# Tuning a minibinder against a Penicillium receptor L-domain protein

Our target was a receptor L-domain domain-containing protein from Penicillium.

Target sequence: MRIVSAWQKAVAKSDACSSSVTISSQSDADKLSSCDRLDGSITISSSINGLLTINNVEEIKGALIAEGVSELTNPFVPDLESVQGGITLSNLNSLTTITMDALSQVSSSVLITGNPQLKTLGFQDLEKVEGQWELAG

Starting minibinder: MRDRMFFLFKEAKKIIKQPNADEKRFLELLDEYEKLLYEMVKRGEPYEAFAEMYIYLNNRYEAYKERKAKENQ

Predicted starting complex, target first:
Amino acid sequence: MRIVSAWQKAVAKSDACSSSVTISSQSDADKLSSCDRLDGSITISSSINGLLTINNVEEIKGALIAEGVSELTNPFVPDLESVQGGITLSNLNSLTTITMDALSQVSSSVLITGNPQLKTLGFQDLEKVEGQWELAG
Amino acid sequence: MRDRMFFLFKEAKKIIKQPNADEKRFLELLDEYEKLLYEMVKRGEPYEAFAEMYIYLNNRYEAYKERKAKENQ
Repeated sequence: MRIVSAWQKAVAKSDACSSSVTISSQSDADKLSSCDRLDGSITISSSINGLLTINNVEEIKGALIAEGVSELTNPFVPDLESVQGGITLSNLNSLTTITMDALSQVSSSVLITGNPQLKTLGFQDLEKVEGQWELAG
Repeated sequence: MRDRMFFLFKEAKKIIKQPNADEKRFLELLDEYEKLLYEMVKRGEPYEAFAEMYIYLNNRYEAYKERKAKENQ
């Protein structure tokens, strides 16, 4: 028999999947990895640099936001399939790559503006954006 | 070790979502994952998120077993 109950006692109960989250470290992003669906929004803090990986999250009911995160180079969100509150990636001076290859639907706007180094958009499966689509340098 | 744990998690999740899961393979992946989880604790690494992932997989397994039991009624 596996000792699941010992791990359950070692881990405080969390409402991370049911509230909005500000990600200030990779460790903060990892806390979302048991959430198939996040009921709130994800905001990427200006303290993030380089690659940020958000694993397993398939749906965001709120928004995915990164504004003025000058050292973020790649938001790698491989399992994300839908976002209801929209995506804002703006004024990201070091952003080169966006990787959201499973994303198929955004129920609001996609605003990708002010990203002078951006070279690669990984939205290969994106079929539906119900709000404004804006892509500007 | 962290990348291996995410790989194990994703593979185990894919298996247990099948109508007729390869339970032996699933449990093998869980065993390796738990060994890595104990190692993470020994090293003093932030383990709580990875423990929640382990708990998630076990809950999925229990749900699978309950579903299969009802199908055999």

Every structure and binding effect you will meet here was predicted by computation, and none was measured.

## Helix 1 near the target's Asn56 and Asp79

We began with K10F. Set against the starting design, this variant was predicted to bind worse. The binder's Lys10 had formed a salt bridge with the target's Asp79, and with phenylalanine there, no reliable complex emerged. Perhaps a large, purely hydrophobic ring was a poor neighbour for that acid.

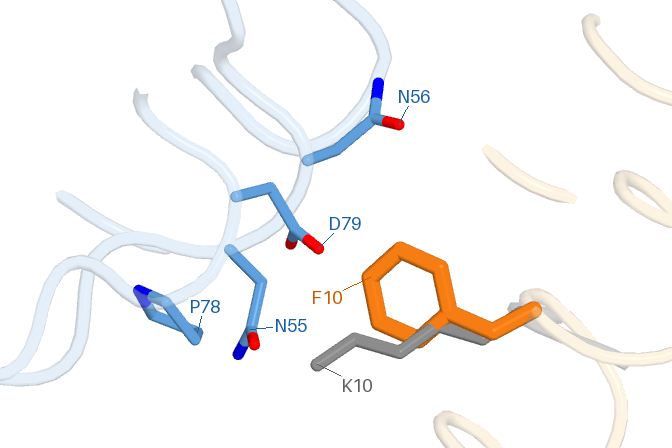
K10F near the target's Asn55, Asn56, Pro78 and Asp79, with the old side chain gray, the new one orange and target residues blue. Here and below, any dashes link polar atoms that lie close in one sampled model; the text counts only contacts that most of the models share.

Next came F9Q, which, according to the prediction, made the binder worse at holding the target. The binder's Phe9 had rested against the target's Asn56, whereas the glutamine variant could not be placed with confidence. A flat ring may have supported that contact better than a flexible amide could. We kept the starting design.

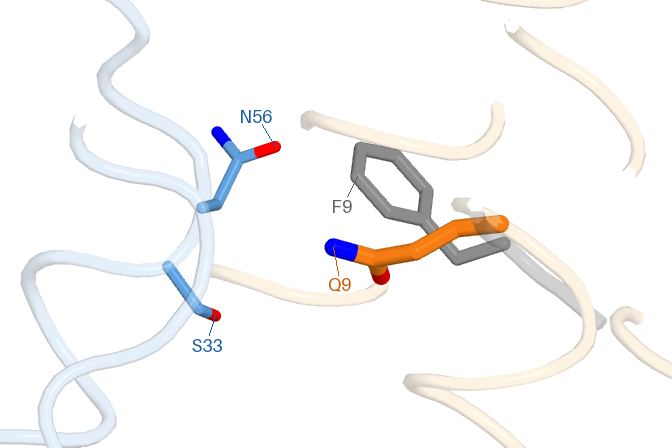
F9Q beside the target's Ser33 and Asn56.

## Helix 3 and the surface around the target's Trp7

Trial 3 combined F9H, E52F and M53L. Bearing these mutations, the binder was expected to bind more strongly, and it became the best design so far.

Look at position 52, on helix 3. Glutamate had touched the target's Val11, while phenylalanine lay against Trp7, Asp30, Lys31, Ser33 and Ser34. Next door, Leu53 kept methionine's contact with Ser33 and also reached Asn56, which the binder's His9 now only grazed. The whole pose shifted: the binder's Lys17 took over from Lys13 in pairing with the target's Asp36, Glu48 gained a hydrogen bond to Ser27, and Arg2 lost its bridge to Asp30. It is tempting to credit the new ring, but the mutations arrived together.

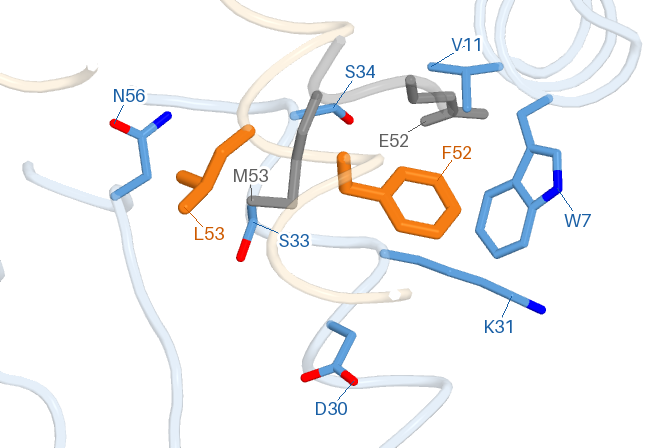
E52F and M53L with the target's Trp7, Val11, Asp30, Lys31, Ser33, Ser34 and Asn56.

Then we had L30F, E34K and Y54F. Compared with the best design so far, their predicted binding was about equal, so none was kept. On helix 2, position 30 lost a faint contact with the target's Arg2. Glu34 had touched Arg2 and hydrogen-bonded to the backbone of Ile3, while lysine merely brushed Met1. On helix 3, position 54 traded a faint touch on Arg2 for contact with Val4, and the binder's Leu37 and Val41 reached Trp7. Gains and losses may have cancelled.

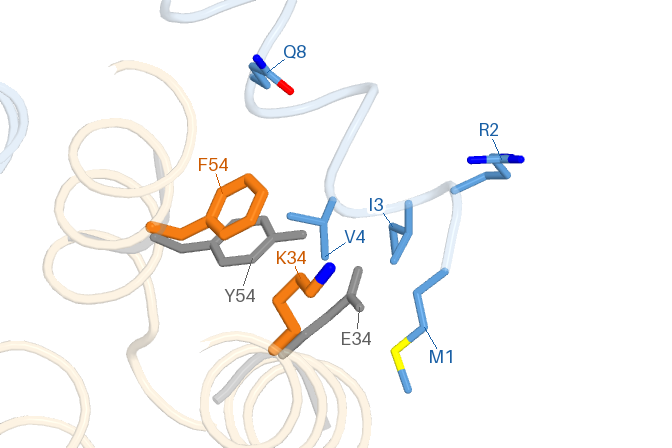
Y54F and E34K near the target's Met1, Arg2, Ile3, Val4 and Gln8.

L53R, the prediction said, left the binder far worse at holding the target. Leucine had nestled against the target's Ser33 and Asn56, and arginine gave no trustworthy complex. Since methionine had also sat here, the likely preference was for an uncharged, hydrophobic side chain.

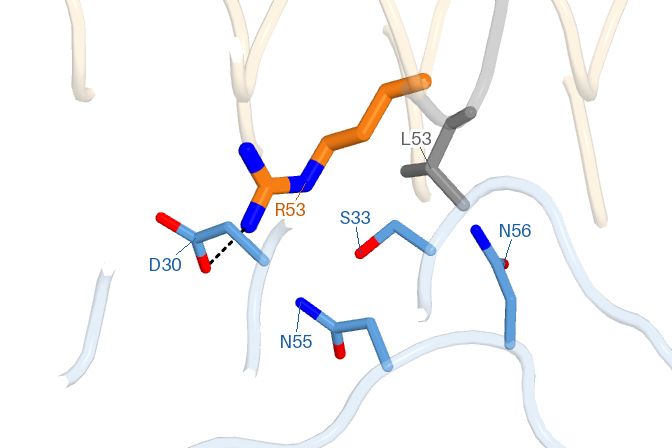
L53R among the target's Asp30, Ser33, Asn55 and Asn56.

With K17L, A49H and F52L together, the binder was expected to bind far less strongly. These mutations removed Lys17's salt bridges to the target's Asp36 and Glu58, enlarged the alanine that touched Asp30, and took away the ring beside Trp7. No dependable pose remained, and this trial alone could not tell us which change was responsible.

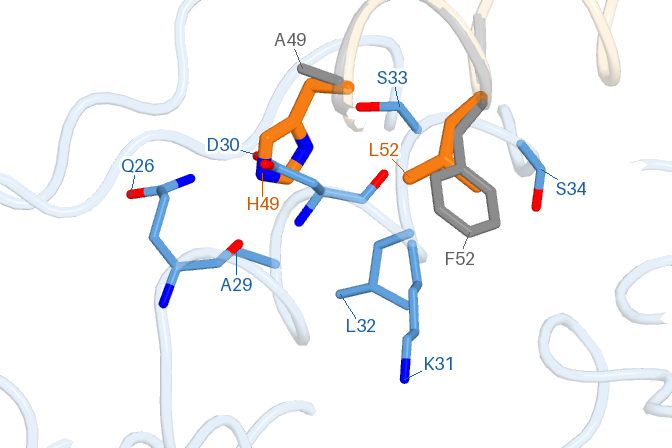
F52L and A49H laid onto the earlier design's pose, near the target's Gln26 and its stretch from Ala29 to Ser34.

## Along helix 3, from the target's Gln8 to its Ser27

The N58Y variant was judged better in predicted binding, and we carried it forward. The binder's Asn58 had hydrogen-bonded to the target's Arg2 and touched Gln8. Tyrosine kept only the Gln8 contact, so we lost a hydrogen bond and still came out ahead. A ring might cover glutamine more fully, but the contacts did not really explain the gain.

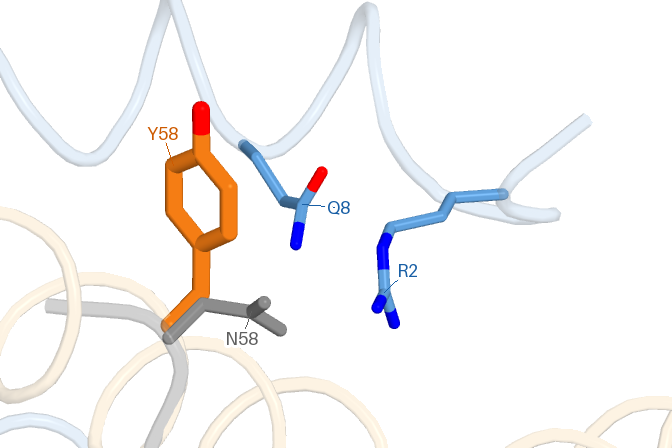
N58Y with the target's Arg2 and Gln8.

According to the prediction, Y56K made the binder's hold far worse. Its Tyr56 had leaned on the target's Ser34, Asp36 and Asn56 while hydrogen-bonding to Asp36. You might expect lysine to suit an aspartate, yet no convincing complex formed. Presumably, charge could not replace a broad ring with a well-placed hydroxyl.

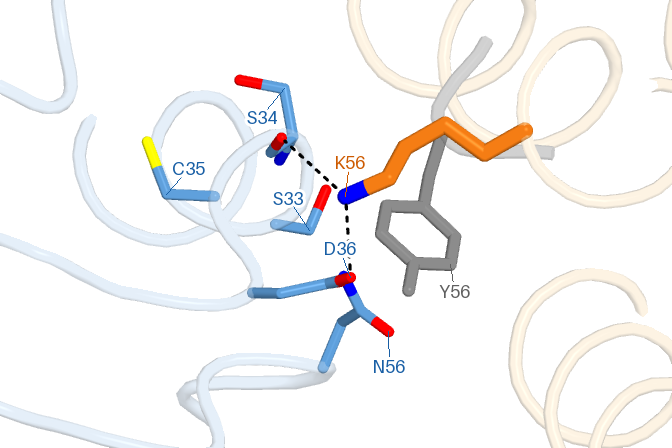
Y56K beside the target's Ser33, Ser34, Cys35, Asp36 and Asn56.

Carrying L30F, E48L and Y54F, the binder was expected to bind with about unchanged strength, and we left these behind. Its Glu48 had hydrogen-bonded to the target's Ser27 while sitting near the like charge of Asp30. Leucine touched both, giving up the bond along with the repulsion, which may have been an even trade. Phe30 only skimmed the target's Arg2. Phe54 kept the Val4 contact and, like Leu37, reached Trp7, while Phe52 lost touch with it.

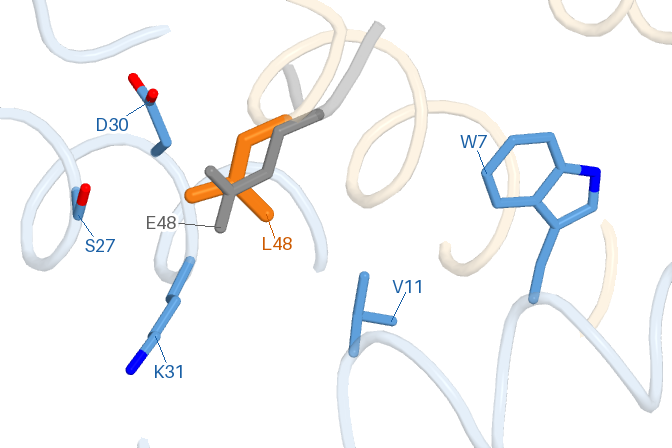
E48L with the target's Trp7, Val11, Ser27, Asp30 and Lys31.

## The target's Trp7 patch and the loops around Asn55 and Asp79

When F52I was compared with the best design so far, its predicted binding was far worse. The binder's Phe52 had spanned the target's Trp7, Val11, Asp30, Lys31 and Ser33. With isoleucine, the binder found no reliable placement. A shorter side chain, branched near the backbone, probably could not cover that surface.

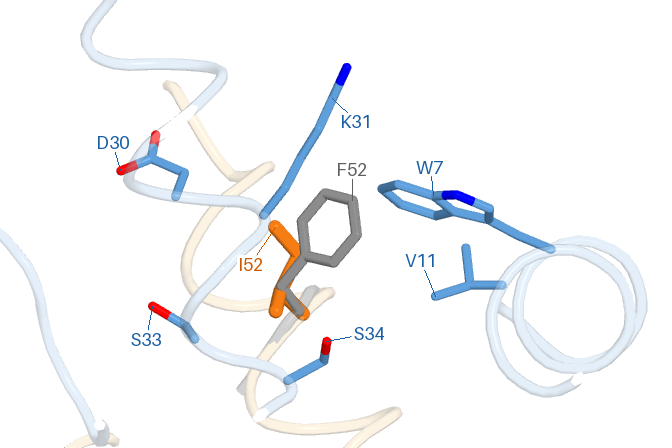
F52I laid onto the earlier design's pose, among the target's Trp7, Val11, Asp30, Lys31, Ser33 and Ser34.

Back on helix 1, K10H was predicted to make the binder no better or worse, and it was not kept. By now Lys10 hardly reached the target's Asp79, and histidine made no lasting contact. The binder's Lys13 paired with Asp79 instead, giving up Glu58 and the backbone of Asn56, while Lys17 lost Asp36. On helix 3, Ile55 and Tyr56 gained contacts with Ser34 and Cys35, respectively. In this pose, then, position 10 did not seem to need a lysine.

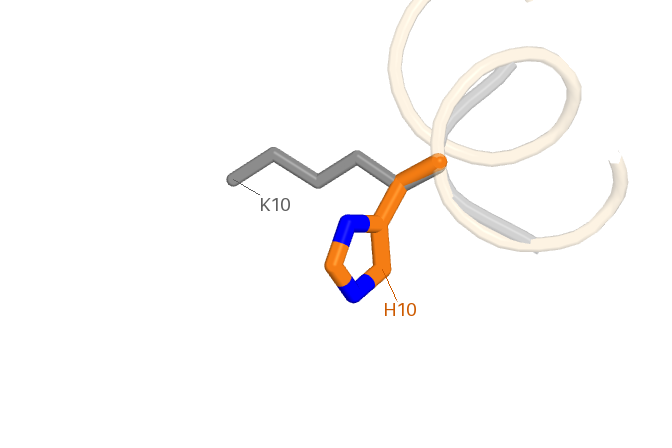
K10H, with the old binder laid onto the new pose and no target residue close enough to draw.

Bearing F52L alone, the binder was modelled as binding far less strongly. Once again the ring's reach across the target's Trp7, Val11, Asp30, Lys31 and Ser33 gave way to an uncertain pose. Leucine suits a helix better than isoleucine does, so branching alone was an unlikely explanation; hydrophobicity without the ring seemed insufficient. This mutation could also have accounted for trial 6 by itself.

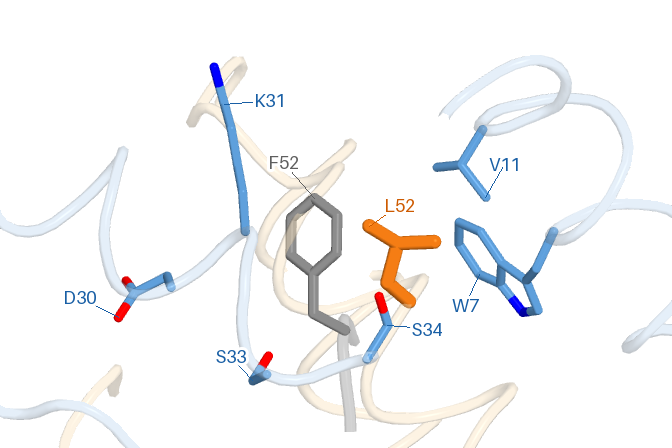
F52L facing the target's Trp7, Val11, Asp30, Lys31, Ser33 and Ser34.

A49M was judged better in predicted binding and became the best design so far. The binder's alanine had touched only the target's Asp30. Methionine kept that contact and extended to Asn55, while the neighbouring Glu48 also settled against Asp30. A long, flexible side chain plausibly filled space that alanine had left open.

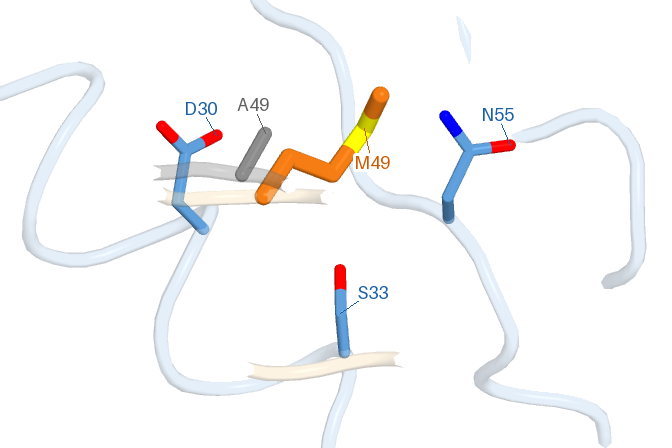
A49M with the target's Asp30, Ser33 and Asn55.

## The target's N-terminal helix and its Asp30 to Asp36 stretch

On helix 2, Y38M left the predicted hold no better or worse, so we kept tyrosine. Both side chains lay against the target's Ile3, suggesting that either supplied enough nonpolar surface. The binder's Asp31 gained a salt bridge to the target's Arg2, with no evident benefit.

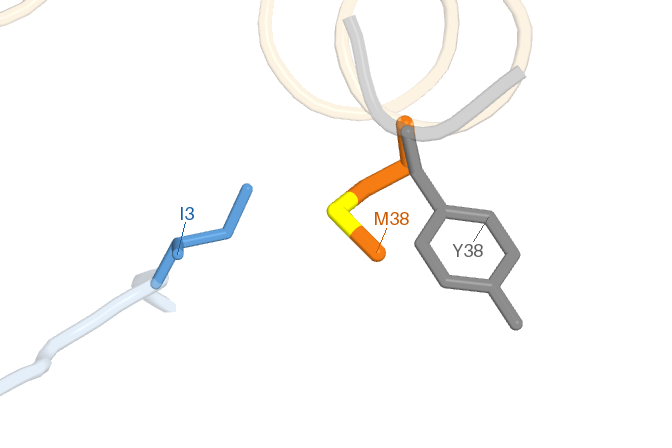
Y38M against the target's Ile3.

With F52K, the binder was expected to bind far less strongly. Phenylalanine had been touching the target's Trp7, Asp30, Lys31, Ser33 and Ser34. Lysine might in principle have paired with Asp30, but it yielded no credible complex. As with isoleucine and leucine, losing the broad aromatic face was the likely cost.

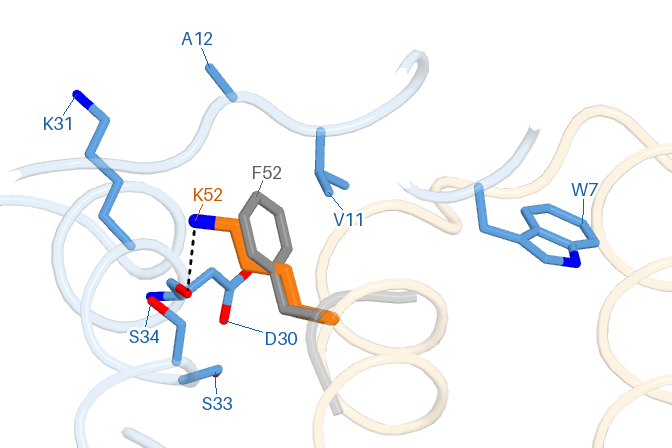
F52K among the target's Trp7, Val11, Ala12, Asp30, Lys31, Ser33 and Ser34.

The K17R variant, on helix 1, was rated better in predicted binding, and we kept it. Lysine and arginine both bridged the target's Asp36 and Glu58. Elsewhere, the binder's Lys10 lost a salt bridge to Asp79, and Lys13 lost a hydrogen bond to the backbone of Asn56. The contacts alone therefore did not explain the gain, though arginine's wide, branched tip may have engaged the paired acids more effectively.

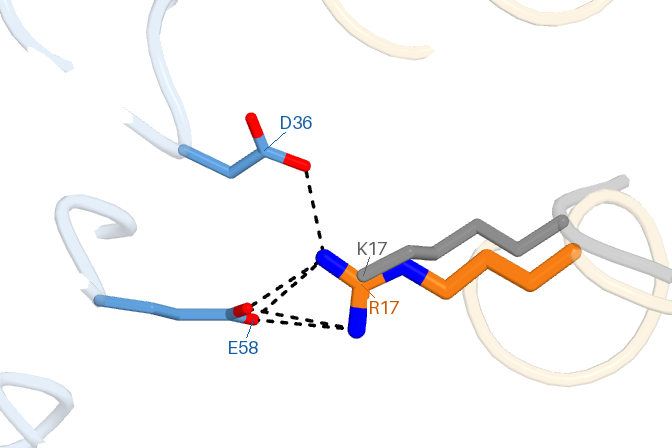
K17R with the target's Asp36 and Glu58.

According to the prediction, Y54D made little difference to the binder's hold, and tyrosine stayed. The ring had touched the target's Val4, whereas aspartate hydrogen-bonded to Gln8, and the binder's Phe52 lost contact with Trp7. A polar contact apparently could stand in for a nonpolar one at position 54.

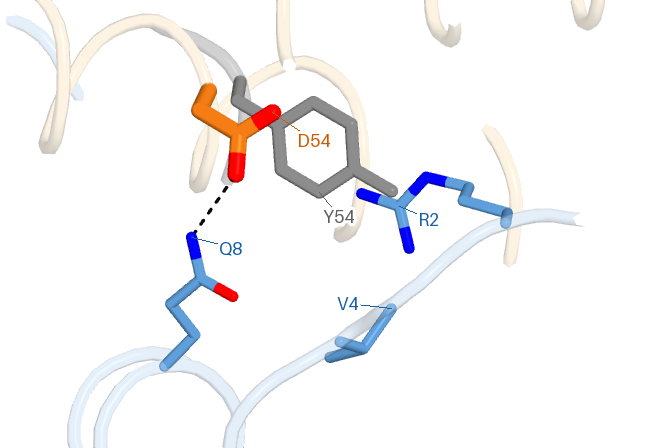
Y54D near the target's Arg2, Val4 and Gln8.

## The whole interface

The best design overall carried F9H, K17R, A49M, E52F, M53L and N58Y. It was predicted to bind far better than the start, and its interface was modelled with confidence.

Final sequence: MRDRMFFLHKEAKKIIRQPNADEKRFLELLDEYEKLLYEMVKRGEPYEMFAFLYIYLYNRYEAYKERKAKENQ

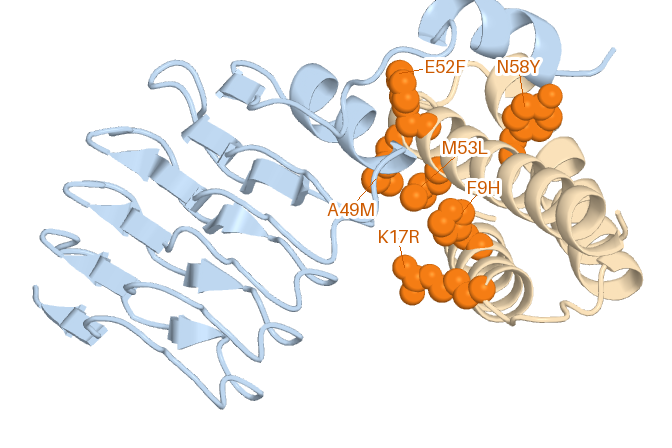
The final complex, with the target pale blue, the binder pale orange and the side chains that differ from the start as orange spheres.

So what did this target want? Above all, the predictions favored a binder whose helix 3 laid aromatic and hydrophobic side chains across the surface from Trp7 to Ser34. That meant phenylalanine at position 52, flanked by Ala51 and Ile55 on the target's Trp7, with leucine at 53 against Ser33 and Asn56. They also favored methionine at 49 reaching Asn55, tyrosine at 56 hydrogen-bonding to Asp36, and tyrosine at 58 against Gln8.

On helix 1, they favored positive charge facing the target's Asp36 and Glu58, with arginine preferred to lysine at 17 and Lys13 alongside. Helix 2 covered the target's N-terminus, where its Glu34 paired with Arg2. Position 38 accepted methionine, and position 54 on helix 3 accepted aspartate, both without predicted gain.

What the predictions argued against was isoleucine, leucine or lysine at 52, arginine at 53 and lysine at 56, even with acidic target residues nearby. In the starting design, they also disfavored glutamine at 9 and phenylalanine at 10.